# Tuning a helical minibinder against a Coniochaeta PAS domain

The starting design is a 69-residue minibinder that lays two helices against a PAS domain-containing protein from Coniochaeta. Every structure and binding verdict here comes from computation, not measurement.

Target sequence: MNSWEASALEYQYGSGTAVDMRQPISARRTDNTIFHPALYTSSGVDVMAILMQIYSRPNPQVYLGAIDASCPMIIVDLKQHDYPIVYASDAFSILTGYSNHEIIGSNCRFLQAPPGKAPKPTKEQREAVRIMRHAVKTNQECQLTVTNYRKDGSKFSNYLTMIPVVWNSRDGTPNYSVGLQVEVEA

Starting binder: SKEKKKKLKKEFKEKKKILDKYRKQLEKMLAEAIKKGGPNGPDVDKFRGLLSVSKSLVERFVRDYEEQL

Predicted complex (target, then binder):
Amino acid sequence: MNSWEASALEYQYGSGTAVDMRQPISARRTDNTIFHPALYTSSGVDVMAILMQIYSRPNPQVYLGAIDASCPMIIVDLKQHDYPIVYASDAFSILTGYSNHEIIGSNCRFLQAPPGKAPKPTKEQREAVRIMRHAVKTNQECQLTVTNYRKDGSKFSNYLTMIPVVWNSRDGTPNYSVGLQVEVEA
Amino acid sequence: SKEKKKKLKKEFKEKKKILDKYRKQLEKMLAEAIKKGGPNGPDVDKFRGLLSVSKSLVERFVRDYEEQL
Repeated sequence: MNSWEASALEYQYGSGTAVDMRQPISARRTDNTIFHPALYTSSGVDVMAILMQIYSRPNPQVYLGAIDASCPMIIVDLKQHDYPIVYASDAFSILTGYSNHEIIGSNCRFLQAPPGKAPKPTKEQREAVRIMRHAVKTNQECQLTVTNYRKDGSKFSNYLTMIPVVWNSRDGTPNYSVGLQVEVEA
Repeated sequence: SKEKKKKLKKEFKEKKKILDKYRKQLEKMLAEAIKKGGPNGPDVDKFRGLLSVSKSLVERFVRDYEEQL
């Protein structure tokens, strides 16, 4: 990590100024910190801070290219019941056909079957779910191709990357997971 | 109601100001990365990506505000 990249991250994560850069933007919650409303999800997570943390993570297990607005991306809360999605990029909505309000608050398993249908997992789908659950439980990164379904019922092969992230975690353990998606040919 | 719309407009203007300030900070970081490593450096790609994400979040914020009017 170069010096100005380190300075940006240090500034973002509050070495000496945490209140200014790390707190959720919410004027209605009476917080007196830095207000970045487009940088916070409805849950108060700082999306930009999380992306900067991913770039600077000390032990990358998977390769990442540059992340931009065209990248389908979600963030899930690992400390909430059933790992609800707390952020989804517009590119994720374009890829899947689901609107932001349909996505936020749900577990991402809705991608595992056409809408309104119960999943009927193949052996491959069960193995993929097992791998993802293991990675979450062990705070590990993973990359794998999974079969997912759009809102219109069509299926696509999703090259999924999952990266655990620590953001405002009291015990220093991961409290969010970032999911990046790329449609690939099966 | 008129009072709800007035409050929303005031909150929108204040929050947009903060977003524009943050975007300008990212633009400065990008300019520094270009100055230091040239326009095709790996840090430049990262900051261009972050800037594009920041712009997308602003566009979503504007869209959400307009839908409330």

On the binder's first helix, Y22 rests against target L39 and M29 against target A8. On the second, L50, V53 and L57 meet a hydrophobic patch around target M48, while R60 and R63 form salt bridges with target D90.

Each trial mutates the best design so far, the incumbent. Residues belong to the binder unless marked as the target's.

## Trial 1: Y22F and L50S

Y22F removes the hydroxyl from the ring touching target L39, and L50S shrinks a leucine lying against target M48, L51, M52 and Y55. Is this variant predicted to bind worse than the start?

Yes, far worse, and it finds no reliable pose. Losing the leucine's hydrophobic contacts is a plausible cause, though the two effects cannot be separated.

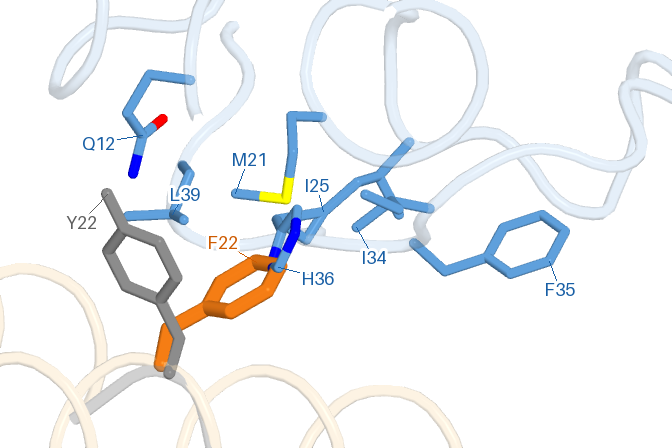
Y22F laid onto the earlier pose, with the old side chain gray, the new one orange, and target residues including H36 and L39 blue. These views use one predicted model apiece and draw its polar contacts as dashes; the description keeps to bonds found in a majority of the models.

## Trial 2: K15R

K15R replaces a first-helix lysine that has no consistent target contact. Is this version a better predicted binder than the incumbent?

Yes, and K15R is carried forward. The binder shifts, and R15 grazes target Y40, T41 and S42. D43 loses its hydrogen bond to target N2 but also moves away from the like-charged target E5, which may help. Such light contacts leave the gain largely unexplained.

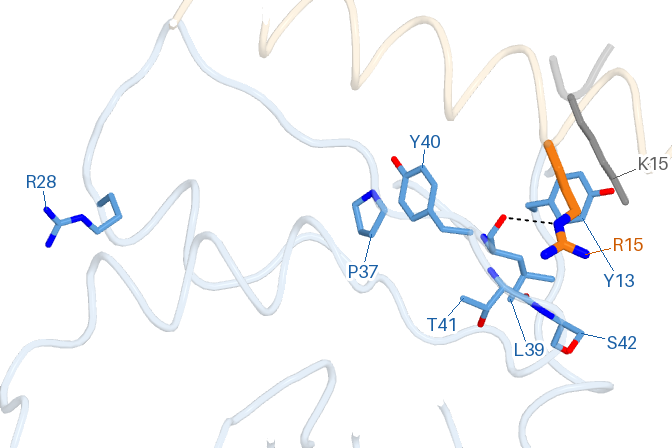
K15R beside target Y40, T41 and S42.

## Trial 3: S54N and F61L

On the second helix, S54N enlarges a serine touching target M48, and F61L replaces a ring with no regular target partner. Should we expect a boost in binding?

Yes, a boost is predicted, and both mutations stay. N54 still touches target M48, and L61 remains uninvolved. In the shifted pose, R15 settles against target Y40 and Y22 hydrogen-bonds to target D46. This reseating may explain the gain, but either mutation could be responsible.

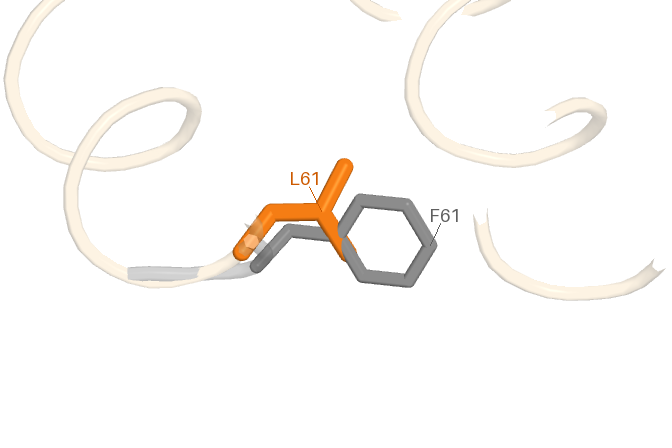
F61L, with no target residue near enough to draw.

## Trial 4: Y22R and L50N

Y22R replaces the tyrosine that bonds to target D46 and covers target M48 and M52. L50N puts an amide where leucine meets target L51 and Y55. Does the pair hurt predicted binding?

Yes, badly, and no convincing complex forms. Although arginine could in principle pair with aspartate, both mutations probably sacrifice hydrophobic packing.

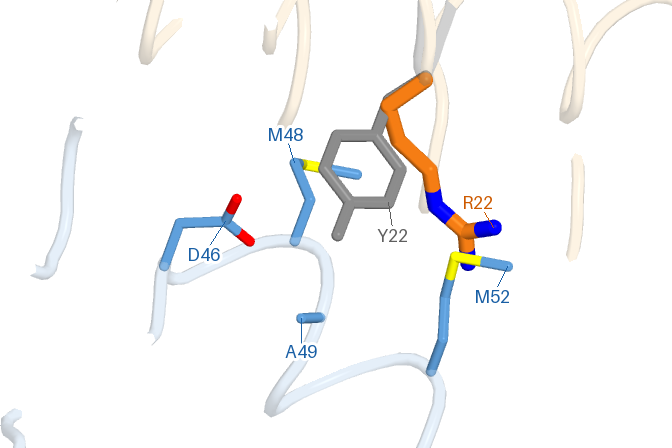
Y22R overlaid on the earlier pose, near target D46, M48 and M52.

## Trial 5: G49N and R60L

G49N adds a side chain where the second helix skims target I67, D68 and A69. R60L replaces the arginine bonded to target D90 and the backbone of target A88. Is affinity expected to increase?

No, a large decrease is expected, with no dependable pose. Crowding at position 49, the loss of arginine's polar bonds, or both could account for it.

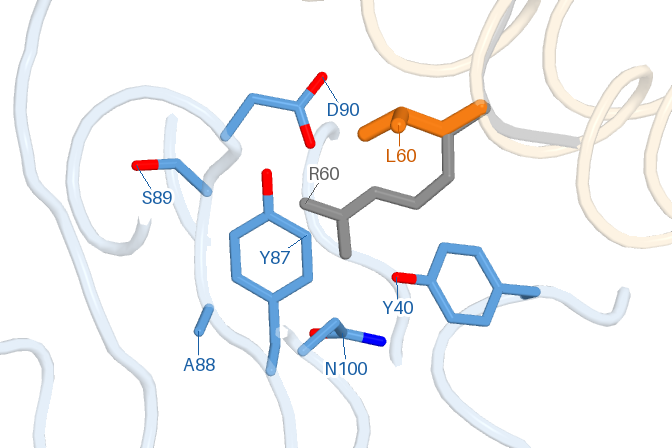
R60L overlaid on the earlier pose, near target A88 and D90.

## Trial 6: G49L

G49L changes only that glycine beside target I67, D68 and A69. Is the result a worse predicted binder than the incumbent?

Yes, much worse, and its placement becomes uncertain. The helix probably passes too close to this target loop to accommodate leucine.

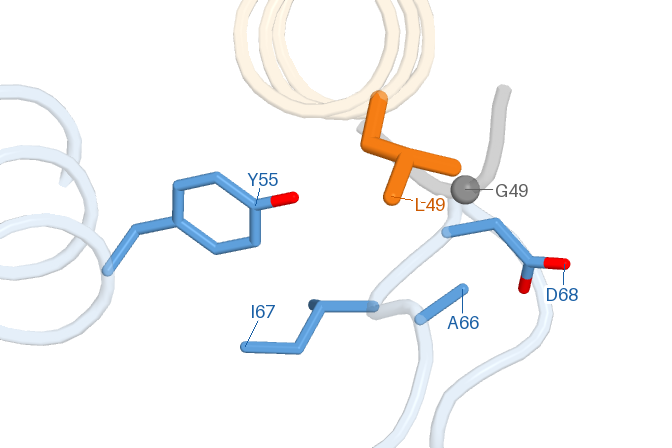
G49L beside target Y55, A66, I67 and D68.

## Trial 7: L50S and R60Q

L50S shortens the leucine against target L51 and Y55, while R60Q neutralizes the partner of target A88 and D90. Is this version predicted to be the better binder?

No, it is far poorer and lacks a credible pose. Glutamine can hydrogen-bond but cannot form a salt bridge, and serine offers little nonpolar surface. Either loss could matter.

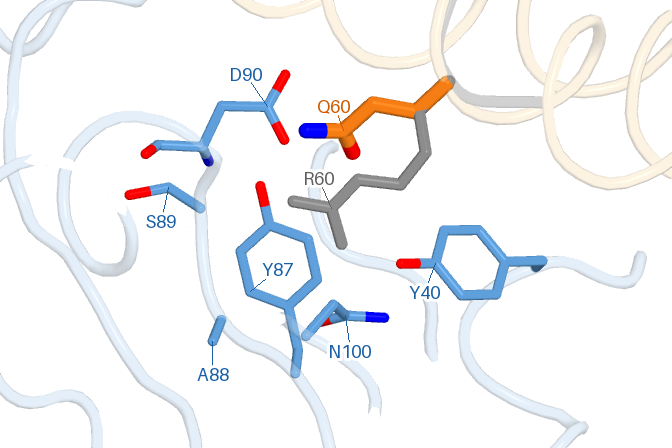
R60Q overlaid on the earlier pose, near target A88, S89 and D90.

## Trial 8: S52M

S52M replaces a second-helix serine that hydrogen-bonds to the backbone of target A69. Should we expect stronger binding?

No, expect about the same, so the incumbent stays. M52 only brushes target D68 and A69, but the binder shifts and V53 gains contact with target I67. That packing may offset the lost bond.

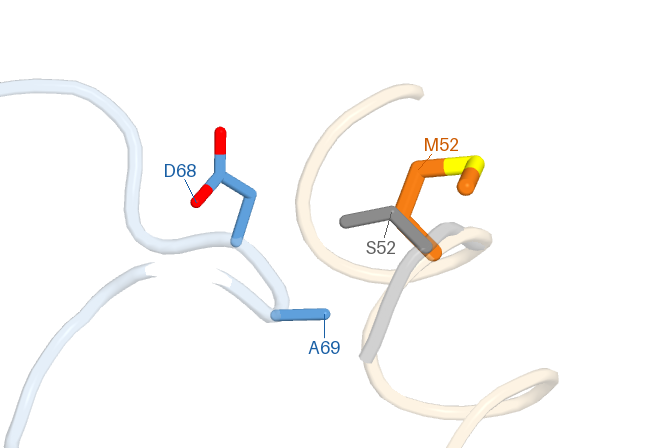
S52M beside target D68 and A69.

## Trial 9: Y22R and R60V

Y22R removes the ring lying on target D46, M48 and M52, and R60V removes the arginine reaching target A88 and D90. Does this harm modelled binding?

Yes, severely, leaving no trustworthy pose. The pair probably weakens an attachment point on each helix, though their shares of the damage are unknown.

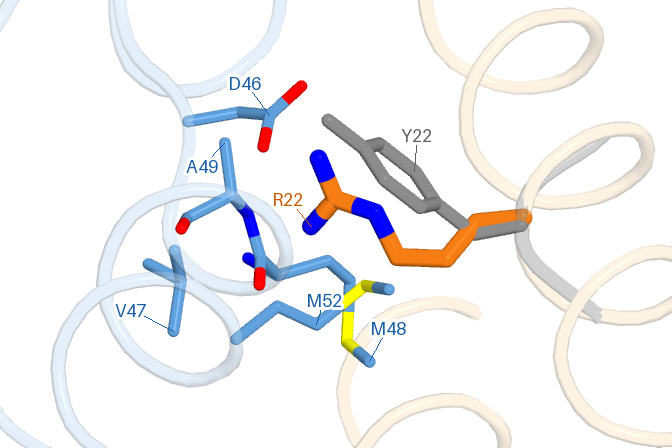
Y22R overlaid on the earlier pose, near target D46, V47, M48 and M52.

## Trial 10: L50N and V53S

L50N and V53S make neighboring helical turns polar. Both original residues touch target L51, with L50 also meeting target Y55 and V53 target D68. Is higher affinity expected?

No, a steep drop is expected, and the binder has no clear placement. Polar groups are costly to withdraw from water, so they probably suit this oily patch poorly.

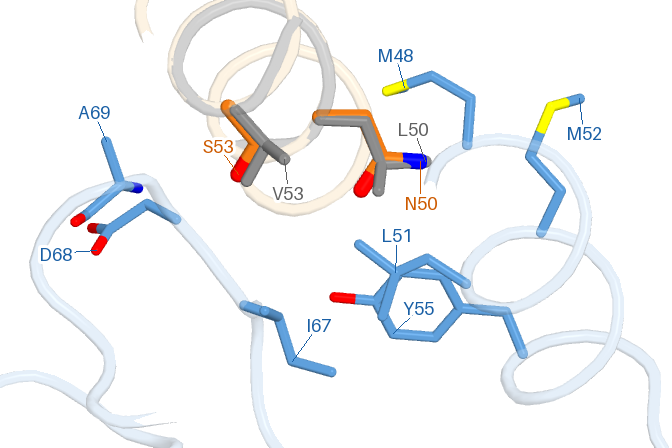
L50N and V53S overlaid on the earlier pose, near target L51, Y55 and D68.

## Trial 11: Q25M and V44A

Q25M replaces a first-helix glutamine that just reaches target M52. V44A trims a second-helix valine with no lasting target contact. Is predicted binding worse than the incumbent's?

No, it is better, and both mutations are kept. M25 nestles against target M52, and a shift brings F47 onto target W4. Added hydrophobic packing is a reasonable explanation, although V44A may contribute.

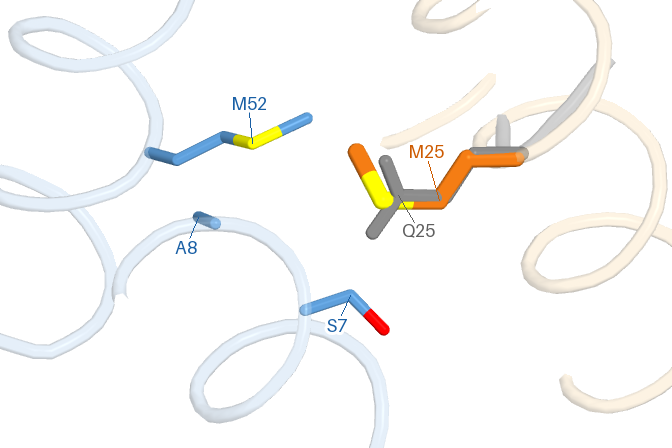
Q25M near target S7, A8 and M52, with the old binder overlaid on the new pose.

## Trial 12: L19K and S56R

L19K puts a charge where the first helix leans on target Y40. S56R lengthens a second-helix serine lightly touching target A69. Does this version beat the incumbent in predicted binding?

No, it is much poorer. K19 loses hold of target Y40, while R56 meets target L9 in a shifted pose. F47 leaves target W4, and the salt bridge from R63 to target D90 breaks. Lost packing or added bulk may have displaced the binder.

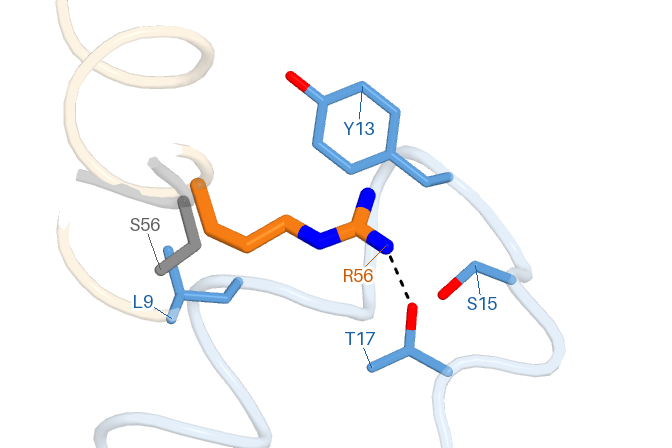
S56R near target L9 and Y13, with the old binder overlaid on the new pose.

## Trial 13: Y22A

Y22A removes the ring that now contacts target Y11, M48 and M52 and hydrogen-bonds to target D46. Does it hurt predicted binding?

Yes, it does. Alanine retains only the contact with target M48, and as the pose shifts, M25 leaves target M52. Tyrosine seems useful because it offers both broad packing and a polar bond.

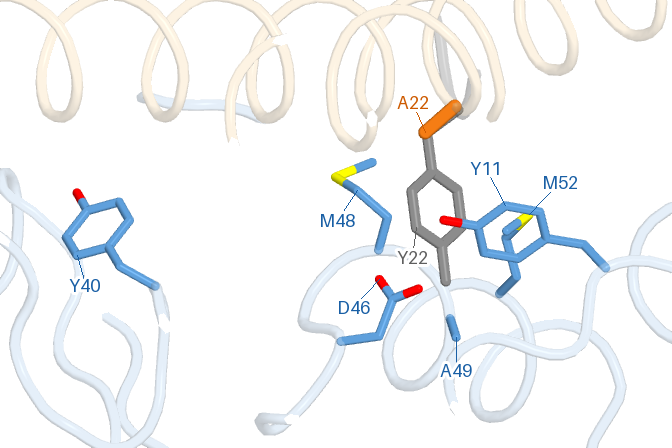
Y22A among target Y11, Y40, D46, M48 and M52.

## Trial 14: S52M and L57Y

S52M again replaces the serine bonded to target A69. L57Y enlarges a leucine seated among target Y40, V47, M48 and Y87. Is affinity expected to rise?

No, a large fall is expected. Y57 gains a hydrogen bond to target Y87, but the binder moves, separating M25 from target M52, F47 from target W4, and R60 from the backbone of target A88. Since S52M alone is roughly neutral on an earlier incumbent, tyrosine's bulk is the likelier cause.

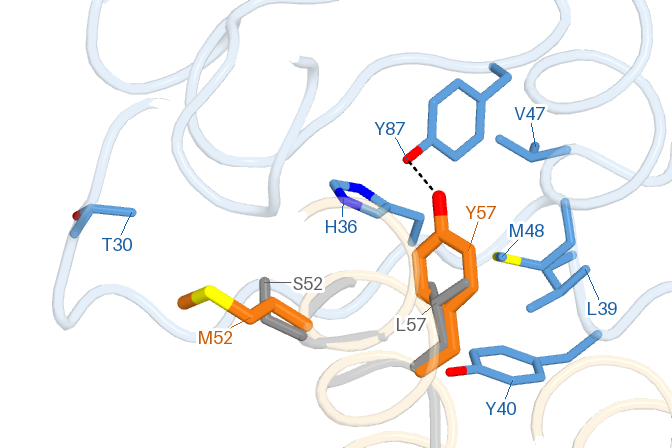
L57Y and S52M, with target Y40, V47, M48 and Y87 and the old binder overlaid on the new pose.

## Trial 15: K13E and S56A

K13E reverses a first-helix charge that has no stable target contact. S56A removes the hydroxyl from the serine grazing target A69. Should we expect improved binding?

Yes, an improvement is predicted, and both are kept. E13 makes no regular contact, A56 still grazes target A69, and M29 gains contact with target S7. These contacts explain little. Alanine's preference for helices or the altered charge might help.

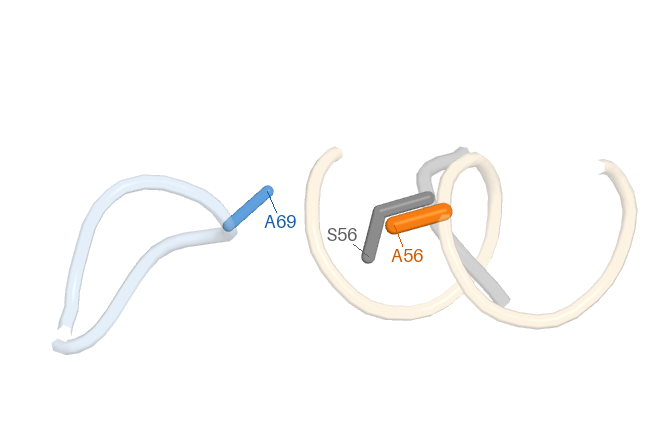
S56A beside target A69.

## The resulting design

The best design comes from trial 15 and is predicted to bind far better than the start, with a confidently modelled interface. It carries K13E, K15R, Q25M, V44A, S54N, S56A and F61L.

Final binder: SKEKKKKLKKEFEERKKILDKYRKMLEKMLAEAIKKGGPNGPDADKFRGLLSVNKALVERLVRDYEEQL

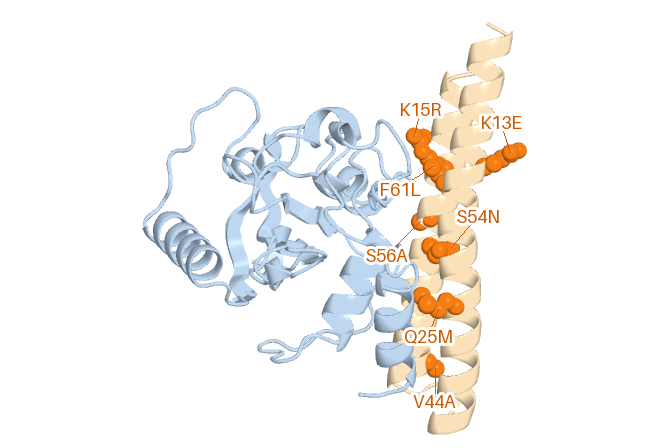
The final complex, with the target pale blue, the binder pale orange, and side chains that differ from the start as orange spheres.

## What this target wants

The predictions favor a hydrophobic center edged with polar bonds. On the first helix, they favor tyrosine at 22, covering target M48 and M52 while bonding to target D46. R15, I18 and L19 gather around target Y40, and methionines at 25 and 29 extend the packing to the target's N-terminal helix.

On the second helix, the favored design has aromatic F47 against target W4, aliphatic L50, V53 and L57 along the hydrophobic patch, and arginines at 60 and 63 facing target D90. Support for these comes from contacts and paired mutations, so their individual importance is less certain. Small residues fit at 49 and 56, while 52 tolerates serine or methionine.

The predictions argue against leucine at 49 and alanine at 22. With less certainty about each mutation, they also disfavor polar replacements at 19, 50 and 53, extra bulk at 56 and 57, and losing the arginine at 60.